Q: The target is a Limosilactobacillus protein containing a ribosomal protein eL8/eL30/eS12/Gadd45 domain, and the sequence may cover just that domain: MIKNKRQTMNLLGIARRAQKVVSGEATVLKAIQTQSVRLVFLAQDAGSATSKKFNDKCAYYNVPLNQSFTKLELSQAIGQSRTVIGITQSGFARKFEELLAMD

The starting binder is a nanobody, numbered sequentially along its chain: QVQLVESGGGLVQAGGSLRLSCAASGRTSSIYNVGWFRQAPGKERDIVAAIRWSDGSPYYADSVKGRFTISRDNAKNTVYLQMNSLKPEDTAVYYCNALVRTRIPGSYLSSWGQGTQVTVSS

Folding the sequences together gives this model.
Amino acid sequence: MIKNKRQTMNLLGIARRAQKVVSGEATVLKAIQTQSVRLVFLAQDAGSATSKKFNDKCAYYNVPLNQSFTKLELSQAIGQSRTVIGITQSGFARKFEELLAMD
Amino acid sequence: QVQLVESGGGLVQAGGSLRLSCAASGRTSSIYNVGWFRQAPGKERDIVAAIRWSDGSPYYADSVKGRFTISRDNAKNTVYLQMNSLKPEDTAVYYCNALVRTRIPGSYLSSWGQGTQVTVSS
Repeated sequence: MIKNKRQTMNLLGIARRAQKVVSGEATVLKAIQTQSVRLVFLAQDAGSATSKKFNDKCAYYNVPLNQSFTKLELSQAIGQSRTVIGITQSGFARKFEELLAMD
Repeated sequence: QVQLVESGGGLVQAGGSLRLSCAASGRTSSIYNVGWFRQAPGKERDIVAAIRWSDGSPYYADSVKGRFTISRDNAKNTVYLQMNSLKPEDTAVYYCNALVRTRIPGSYLSSWGQGTQVTVSS
């Protein structure tokens, strides 16, 4: 189903090492509200309240959202246990969106 | 695929008004959200306003509140940005963006227009 999963996870690792990632619920919510993130990854297996909160905020602030990967997958990609990850650089966000559009 | 075409940009004196249009075509039933962004020379592309496709709920950046109004004509699949009380600081290329649902549940991605120039002279 997600043909570019490995490439997307690898790019997450690269973005993390380039310091173009923010993570954690409070940090990412603030970043959405201040327009300092360009794309959000939310764990597929996040609780319903968390999912509604981030879906509503991303919609309100017009931030693209992906919910295709589990918490385990996202956590492994960035080397930290995280339910939500924000991409802060436009260039990385465009590359992610290209990979995610290939299905 | 969703295609977006902006129009309505131009040169206007400070204090004047312009109305931008963003016409959506293609798989418009997949649109979740539409927004206007702007990019001034040497700056990042920043959100100006957005409208939720389902209920028309608007969002405005603080810098444009009270001056700009976003609206949608459902029959025409067109989103408008009415820009009043324009200032030189509003000079930028304005881009339309749609958040579009993908076939992957819980995901939506950006589709961008090509942009329209707005220049506000003092």

Where do they meet?

A: The nanobody's CDR loops lie across the target's helical residues Ala59 to Tyr61 and the loop that follows, from Asn62 to Ser68. CDR3 also reaches the target helix bearing Glu97, Leu100 and Ala101, while the framework meets target Gln35, Arg38 and Ser90. All structures and binding effects here are computed, and none has been tested by experiment.

Q: With this design as the parent, what does Ser110Tyr do in CDR3?

A: Ser110 hydrogen-bonds to target Glu97 through both backbone and side chain. Tyrosine is predicted to be severely damaging. The mutant has no reliable modeled placement on the target, so any explanation is tentative, but the ring may be too bulky here.

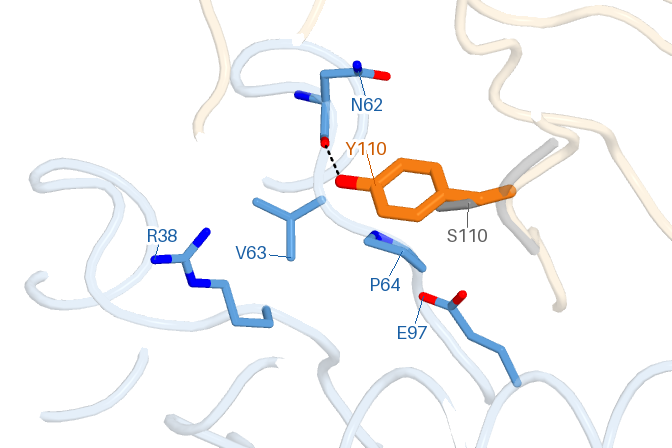
Ser110Tyr near target Asn62, Pro64 and Glu97, with the old side chain gray, the new one orange and target residues blue. Here and below, any dashes link polar atoms that lie close in one sampled model; the text goes by what most predictions agree on, which may be fewer bonds.

Q: What about Leu99Met, also in CDR3?

A: Leu99 rests against target Asn62, Val63 and Pro64. With methionine, computed binding goes down sharply, and the complex cannot be modeled with confidence. Both residues are hydrophobic, so leucine's compact, branched shape may be what matters.

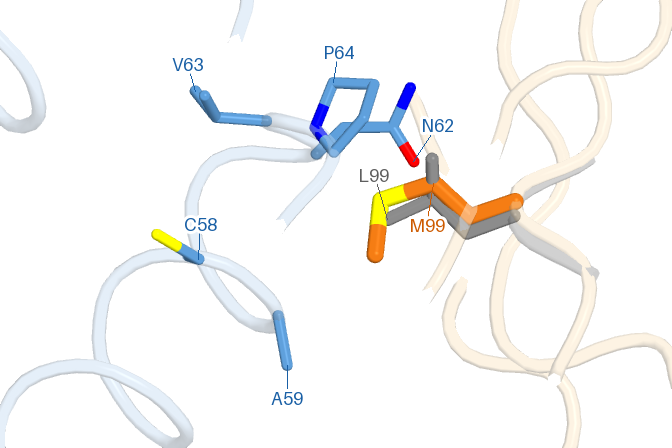
Leu99Met with target Asn62, Val63 and Pro64.

Q: And Gly106Phe, farther along that loop?

A: Gly106 only grazes target Leu65 and Gln67. The replacement is predicted to destabilize the complex. Phenylalanine lies against Gln67 and forms a backbone hydrogen bond with it, but binder Asn33 loses its close fit against target Ala59. The local gain may come at the cost of shifting the binder elsewhere.

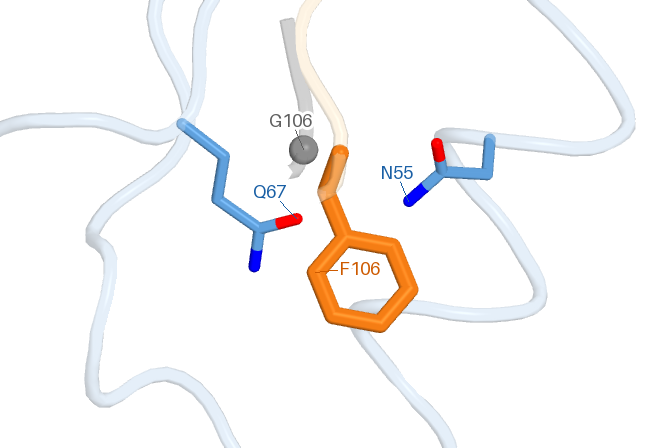
Gly106Phe with target Asn55 and Gln67.

Q: How does Ser110Thr fare?

A: Threonine adds a methyl group to the serine that bonds with target Glu97, and computed binding goes down. The Glu97 bonds survive, but binder Ser107 loses its hydrogen bond to the backbone of target Gln67. Branching next to the backbone may nudge CDR3 out of position.

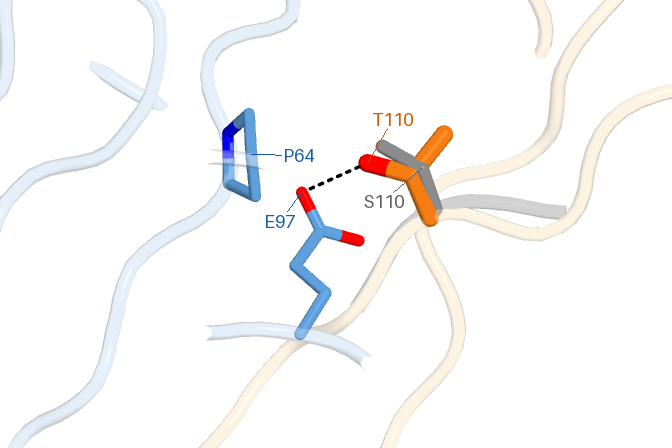
Ser110Thr with target Pro64 and Glu97.

Q: What happens with Val34Ile in CDR1?

A: Val34 makes only marginal contact with target Asn62. Isoleucine is predicted to be tolerated, with no real gain, so the parent stays. Its contact is just as faint, suggesting that the extra carbon adds nothing to the interface.

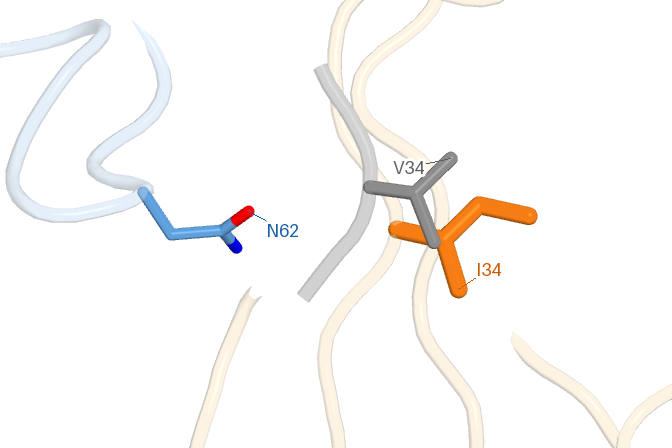
Val34Ile with target Asn62.

Q: And Ile104Leu in CDR3?

A: Ile104 sits against target Ser68. Leucine is predicted to be advantageous, and this mutant becomes the parent. The side chain now meets target Ile2 and Asp103, although binder Ser107 gives up its bond to the backbone of target Gln67. Moving the branch outward probably lets it reach a more hydrophobic partner in Ile2. That Ser107 bond also goes with Ser110Thr, so its loss alone does not decide an outcome.

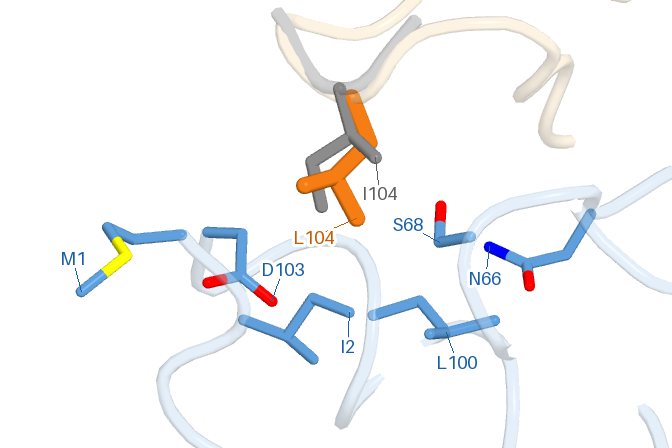
Ile104Leu with target Ile2, Ser68 and Asp103.

Q: What does Ser110Tyr do in this parent?

A: Ser110 still has its hydrogen bonds to target Glu97, and tyrosine is predicted to destabilize the complex greatly. It keeps the backbone bond, contacts target Asn62, Pro64 and Glu97, and bonds to the Asn62 backbone. However, binder Phe37 loses contact with target Asn62, binder Leu99 with target Val63, and binder Asn33 no longer nestles against target Ala59. The ring seems to make room by displacing its neighbors.

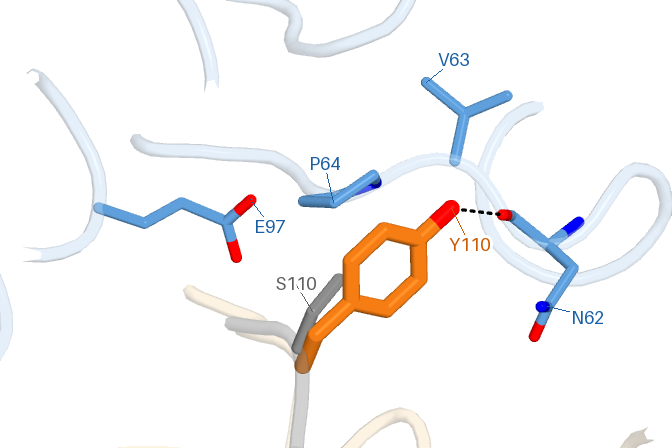
Ser110Tyr with target Asn62, Val63, Pro64 and Glu97.

Q: And Ser110Asn?

A: An amide replaces the hydroxyl that bonds to target Glu97. Computed binding goes down steeply, and no trustworthy arrangement of the complex emerges. Asparagine can donate hydrogen bonds too, so its chemistry offers no clear explanation.

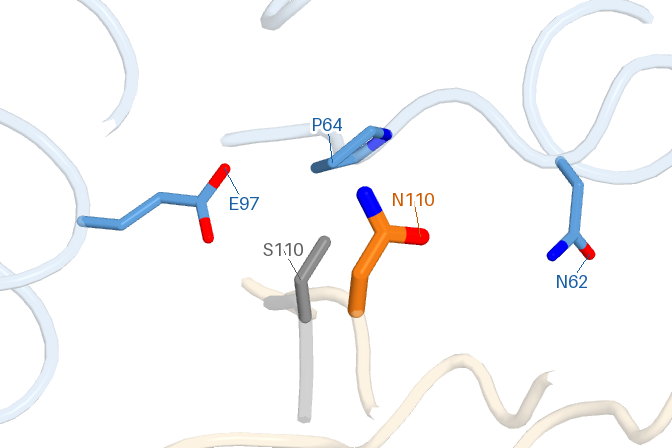
Ser110Asn with target Asn62, Pro64 and Glu97.

Q: What about Ala50Phe in CDR2?

A: Ala50 touches target Asn62. Phenylalanine is predicted to stabilize the complex and is carried forward. Its ring covers target Tyr61 as well as Asn62. In the framework, Glu44 gains hydrogen bonds to target Ser90, and the Arg45 backbone gains one to target Arg38. Binder Asn33, Phe37 and Tyr59 lose packing against target Ala59, Asn62 and Tyr60, respectively. The ring probably fills space that alanine leaves open and reseats the binder.

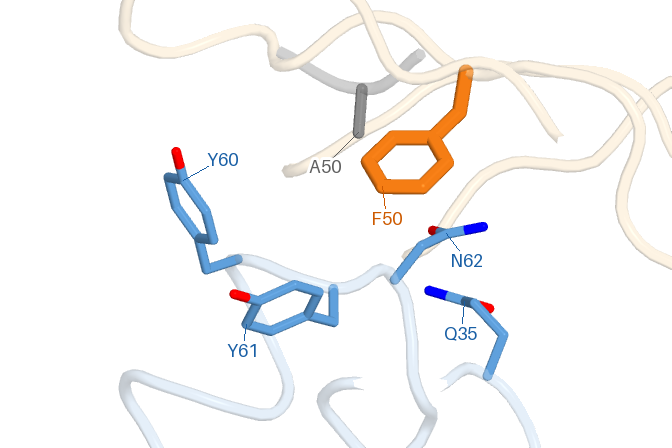
Ala50Phe with target Gln35, Tyr60, Tyr61 and Asn62.

Q: How does Leu109Phe in CDR3 turn out?

A: Leu109 lies along the target helix at Glu97, Leu100 and Ala101. Phenylalanine is predicted to be highly damaging. It keeps Glu97 and Leu100 and reaches target Leu39 and Asn66, but leaves Ala101. Binder Ser110 loses its side-chain bond to Glu97, binder Arg52 its bond to the target Tyr60 backbone, and binder Tyr108 its contact with target Asn55. The rigid ring may fit only by disturbing the wider interface.

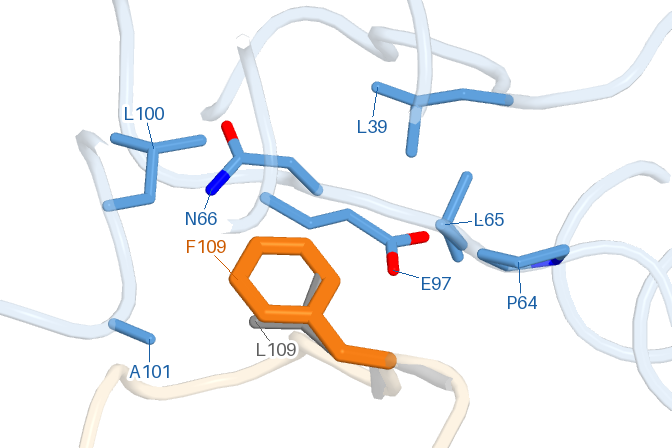
Leu109Phe with target Leu39, Asn66, Glu97, Leu100 and Ala101.

Q: And next door, Tyr108Val?

A: Tyr108 leans on target Asn55 and Leu65, and its backbone hydrogen-bonds to that of Leu65. With valine, computed binding goes up, making this the new parent. The ring's contacts disappear while the backbone bond remains. Valine favors an extended backbone, which might suit this pairing, though the contacts alone do not explain the gain.

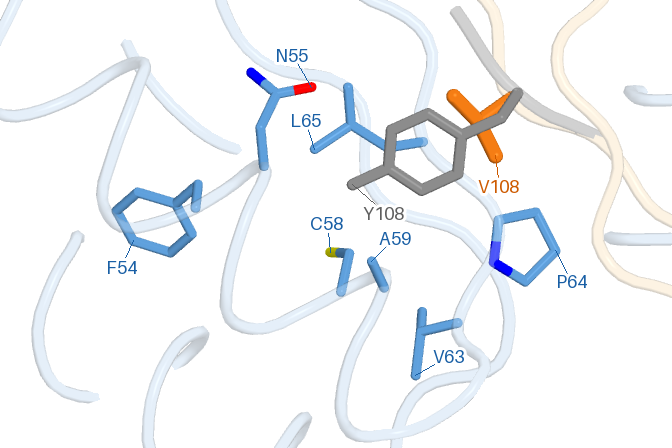
Tyr108Val with target Asn55, Pro64 and Leu65.

Q: What does Ser110Asn do now that Phe50 and Val108 are present?

A: The serine is bonded to target Glu97 as before. This time asparagine is predicted to be tolerated, though the parent keeps serine. It preserves the hydrogen bonds and lies against Glu97, while binder Asn97 loses its bond to target Asn62. This parent may be more forgiving than the earlier one, but the difference cannot be assigned to Phe50 or Val108 individually.

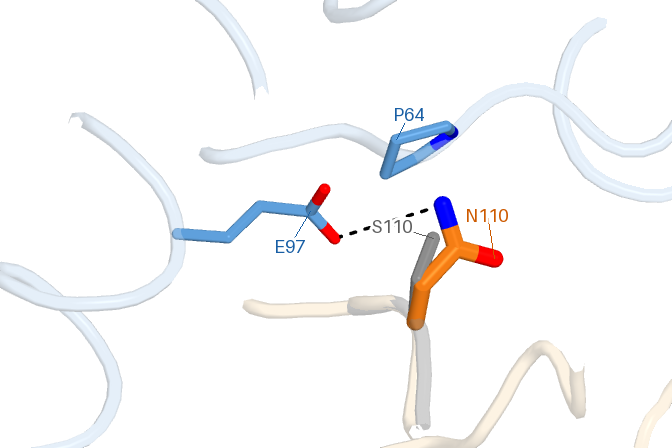
Ser110Asn with target Pro64 and Glu97.

Q: What about Asn97Asp in the binder's CDR3?

A: Binder Asn97 hydrogen-bonds to target Asn62. Aspartate leaves computed binding about level and is not adopted. It keeps that bond, presumably because either side chain can accept one. Binder Glu44 loses contact with target Gln89, and binder Ser110 its side-chain bond to target Glu97, at no evident net cost.

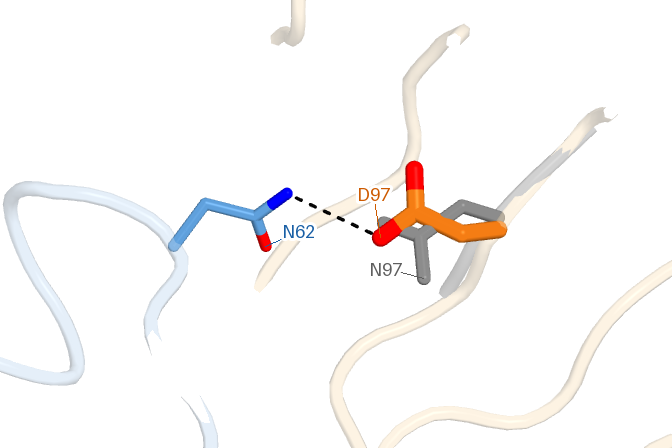
Asn97Asp with target Asn62.

Q: What if position 50 reverts, as Phe50Ala?

A: Phe50 spans target Tyr61 and Asn62. Removing the ring is predicted to destabilize the complex severely. Alanine reaches only Asn62. Binder Tyr59 picks up target Tyr60 and Tyr61, and binder Leu104 picks up target Ser68. Meanwhile, binder Asn33 loses packing against target Asn62, and binder Glu44 loses target Gln89 and its bond to the target Ser90 backbone. This supports the idea that the ring helps seat the whole binder.

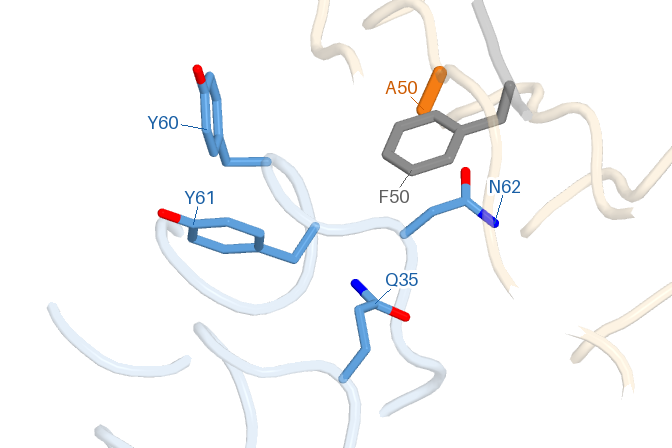
Phe50Ala with target Gln35, Tyr60, Tyr61 and Asn62.

Q: And Leu99Ile?

A: Leu99 fits against target Asn62, Val63 and Pro64. Its isomer is predicted to be very damaging. Isoleucine keeps Asn62 and Pro64 but misses Val63. Since size and hydrophobicity hardly change, the position of the branch is the likely cause.

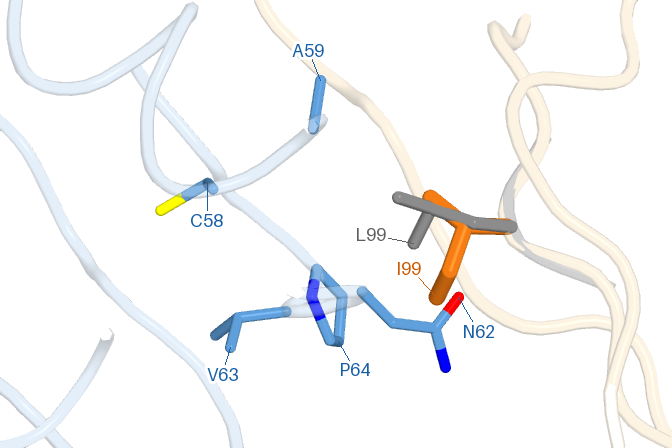
Leu99Ile with target Asn62, Val63 and Pro64.

Q: What does Ser110Gly do?

A: It removes the hydroxyl that bonds to target Glu97. Glycine is predicted to be tolerated, without displacing the parent. The backbone bond persists, and binder Trp112 gains a hydrogen bond to Glu97, perhaps compensating. In this parent, the hydroxyl appears dispensable.

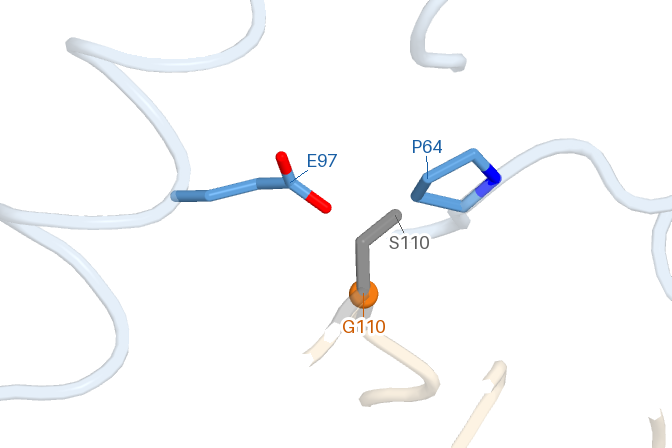
Ser110Gly with target Pro64 and Glu97.

Q: How about Arg52Tyr in CDR2?

A: Arg52 lies against target Tyr60 and hydrogen-bonds to its backbone. Computed binding goes far down with tyrosine, even though it makes both kinds of contact. The losses lie elsewhere: binder Asn33 packs less closely with target Asn62, binder Glu44 with target Gln89, and binder Tyr59 with target Gln35. A stiff ring may be unable to serve Tyr60 without shifting the binder, and losing the positive charge could also matter.

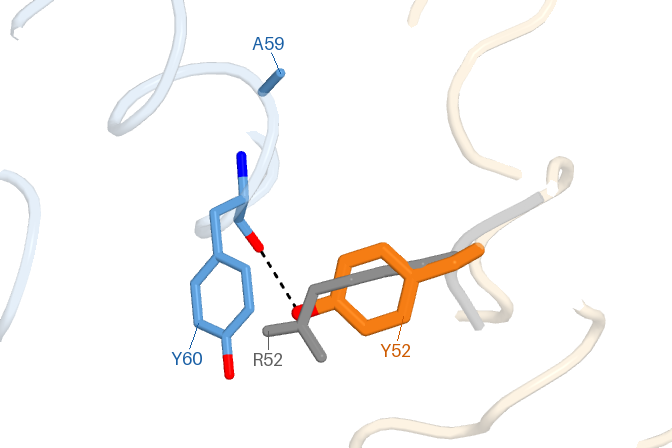
Arg52Tyr with target Ala59 and Tyr60.

Q: And Leu99Gln?

A: This puts a polar amide where leucine meets target Asn62, Val63 and Pro64. It is predicted to destabilize the complex strongly, and the binder's position becomes uncertain. Glutamine lacks both leucine's shape and its hydrophobicity, so it probably suits this patch poorly.

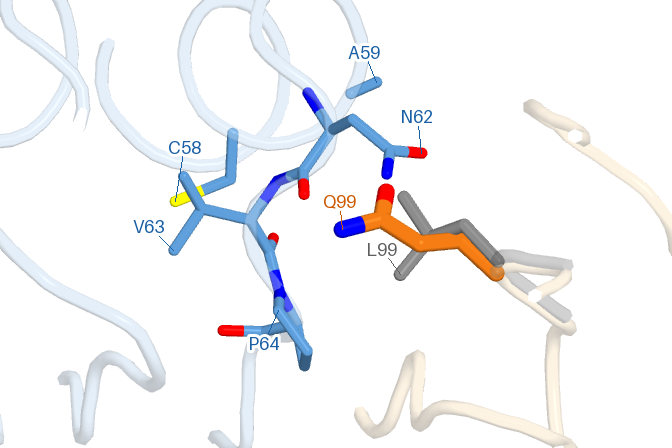
Leu99Gln with target Asn62, Val63 and Pro64.

Q: What about Tyr59Val in the binder's CDR2?

A: In this parent, Tyr59 rests against target Gln35. Valine is predicted to be damaging, so tyrosine stays. The shorter side chain makes no consistent contact with the target, and binder Glu44 loses target Gln89. Valine probably cannot reach across the gap.

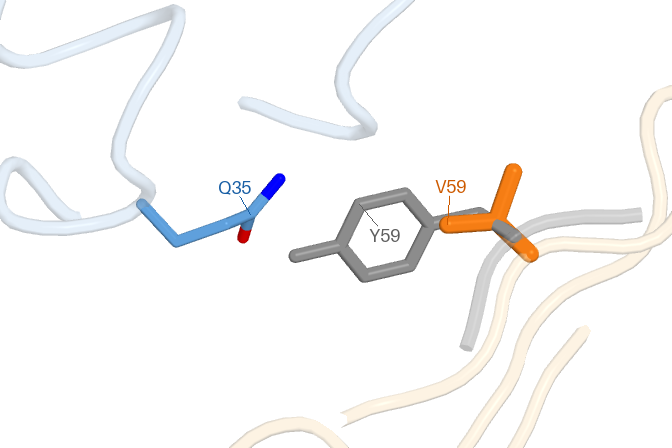
Tyr59Val with target Gln35.

Q: Which design comes out best overall?

A: The Ala50Phe/Ile104Leu/Tyr108Val mutant has a confidently modeled interface, and its computed binding is far above that of the start. Its sequence is: QVQLVESGGGLVQAGGSLRLSCAASGRTSSIYNVGWFRQAPGKERDIVAFIRWSDGSPYYADSVKGRFTISRDNAKNTVYLQMNSLKPEDTAVYYCNALVRTRLPGSVLSSWGQGTQVTVSS

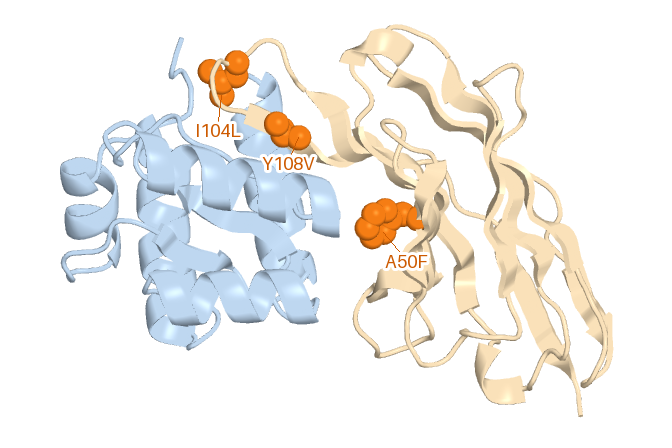
The whole final complex, with the target pale blue, the binder pale orange and the side chains that differ from the start as orange spheres.

Q: What does this target want from a binder?

A: The predictions favor a close fit around target Tyr60 to Pro64. On the binder, that means an aromatic Phe50 over target Tyr61 and Asn62, Arg52 against target Tyr60, and specifically leucine at 99, where methionine, isoleucine and glutamine all cost heavily. Binder Asn33 and either asparagine or aspartate at 97 hydrogen-bond to target Asn62, while binder Tyr59 reaches target Gln35. Framework residues 44 to 46 add contacts with target Arg38, Gln89 and Ser90, though no mutant tests them directly.

Along CDR3, the models favor backbone hydrogen bonds from Gly106 and Val108 to target Gln67 and Leu65, with leucine at 104 near target Asp103 and at 109 against target Glu97 and Leu100. Position 110 bonds to Glu97 and is safest as serine. Glycine and asparagine are tolerated in the best design, but asparagine and threonine are each predicted to be damaging in an earlier parent.

The predictions argue against trimming binder positions 50 or 59 and against putting aromatic rings at 52, 106, 109 or 110. Such rings can make plausible contacts of their own while disrupting others, so each replacement needs judging by its effect on the whole interface.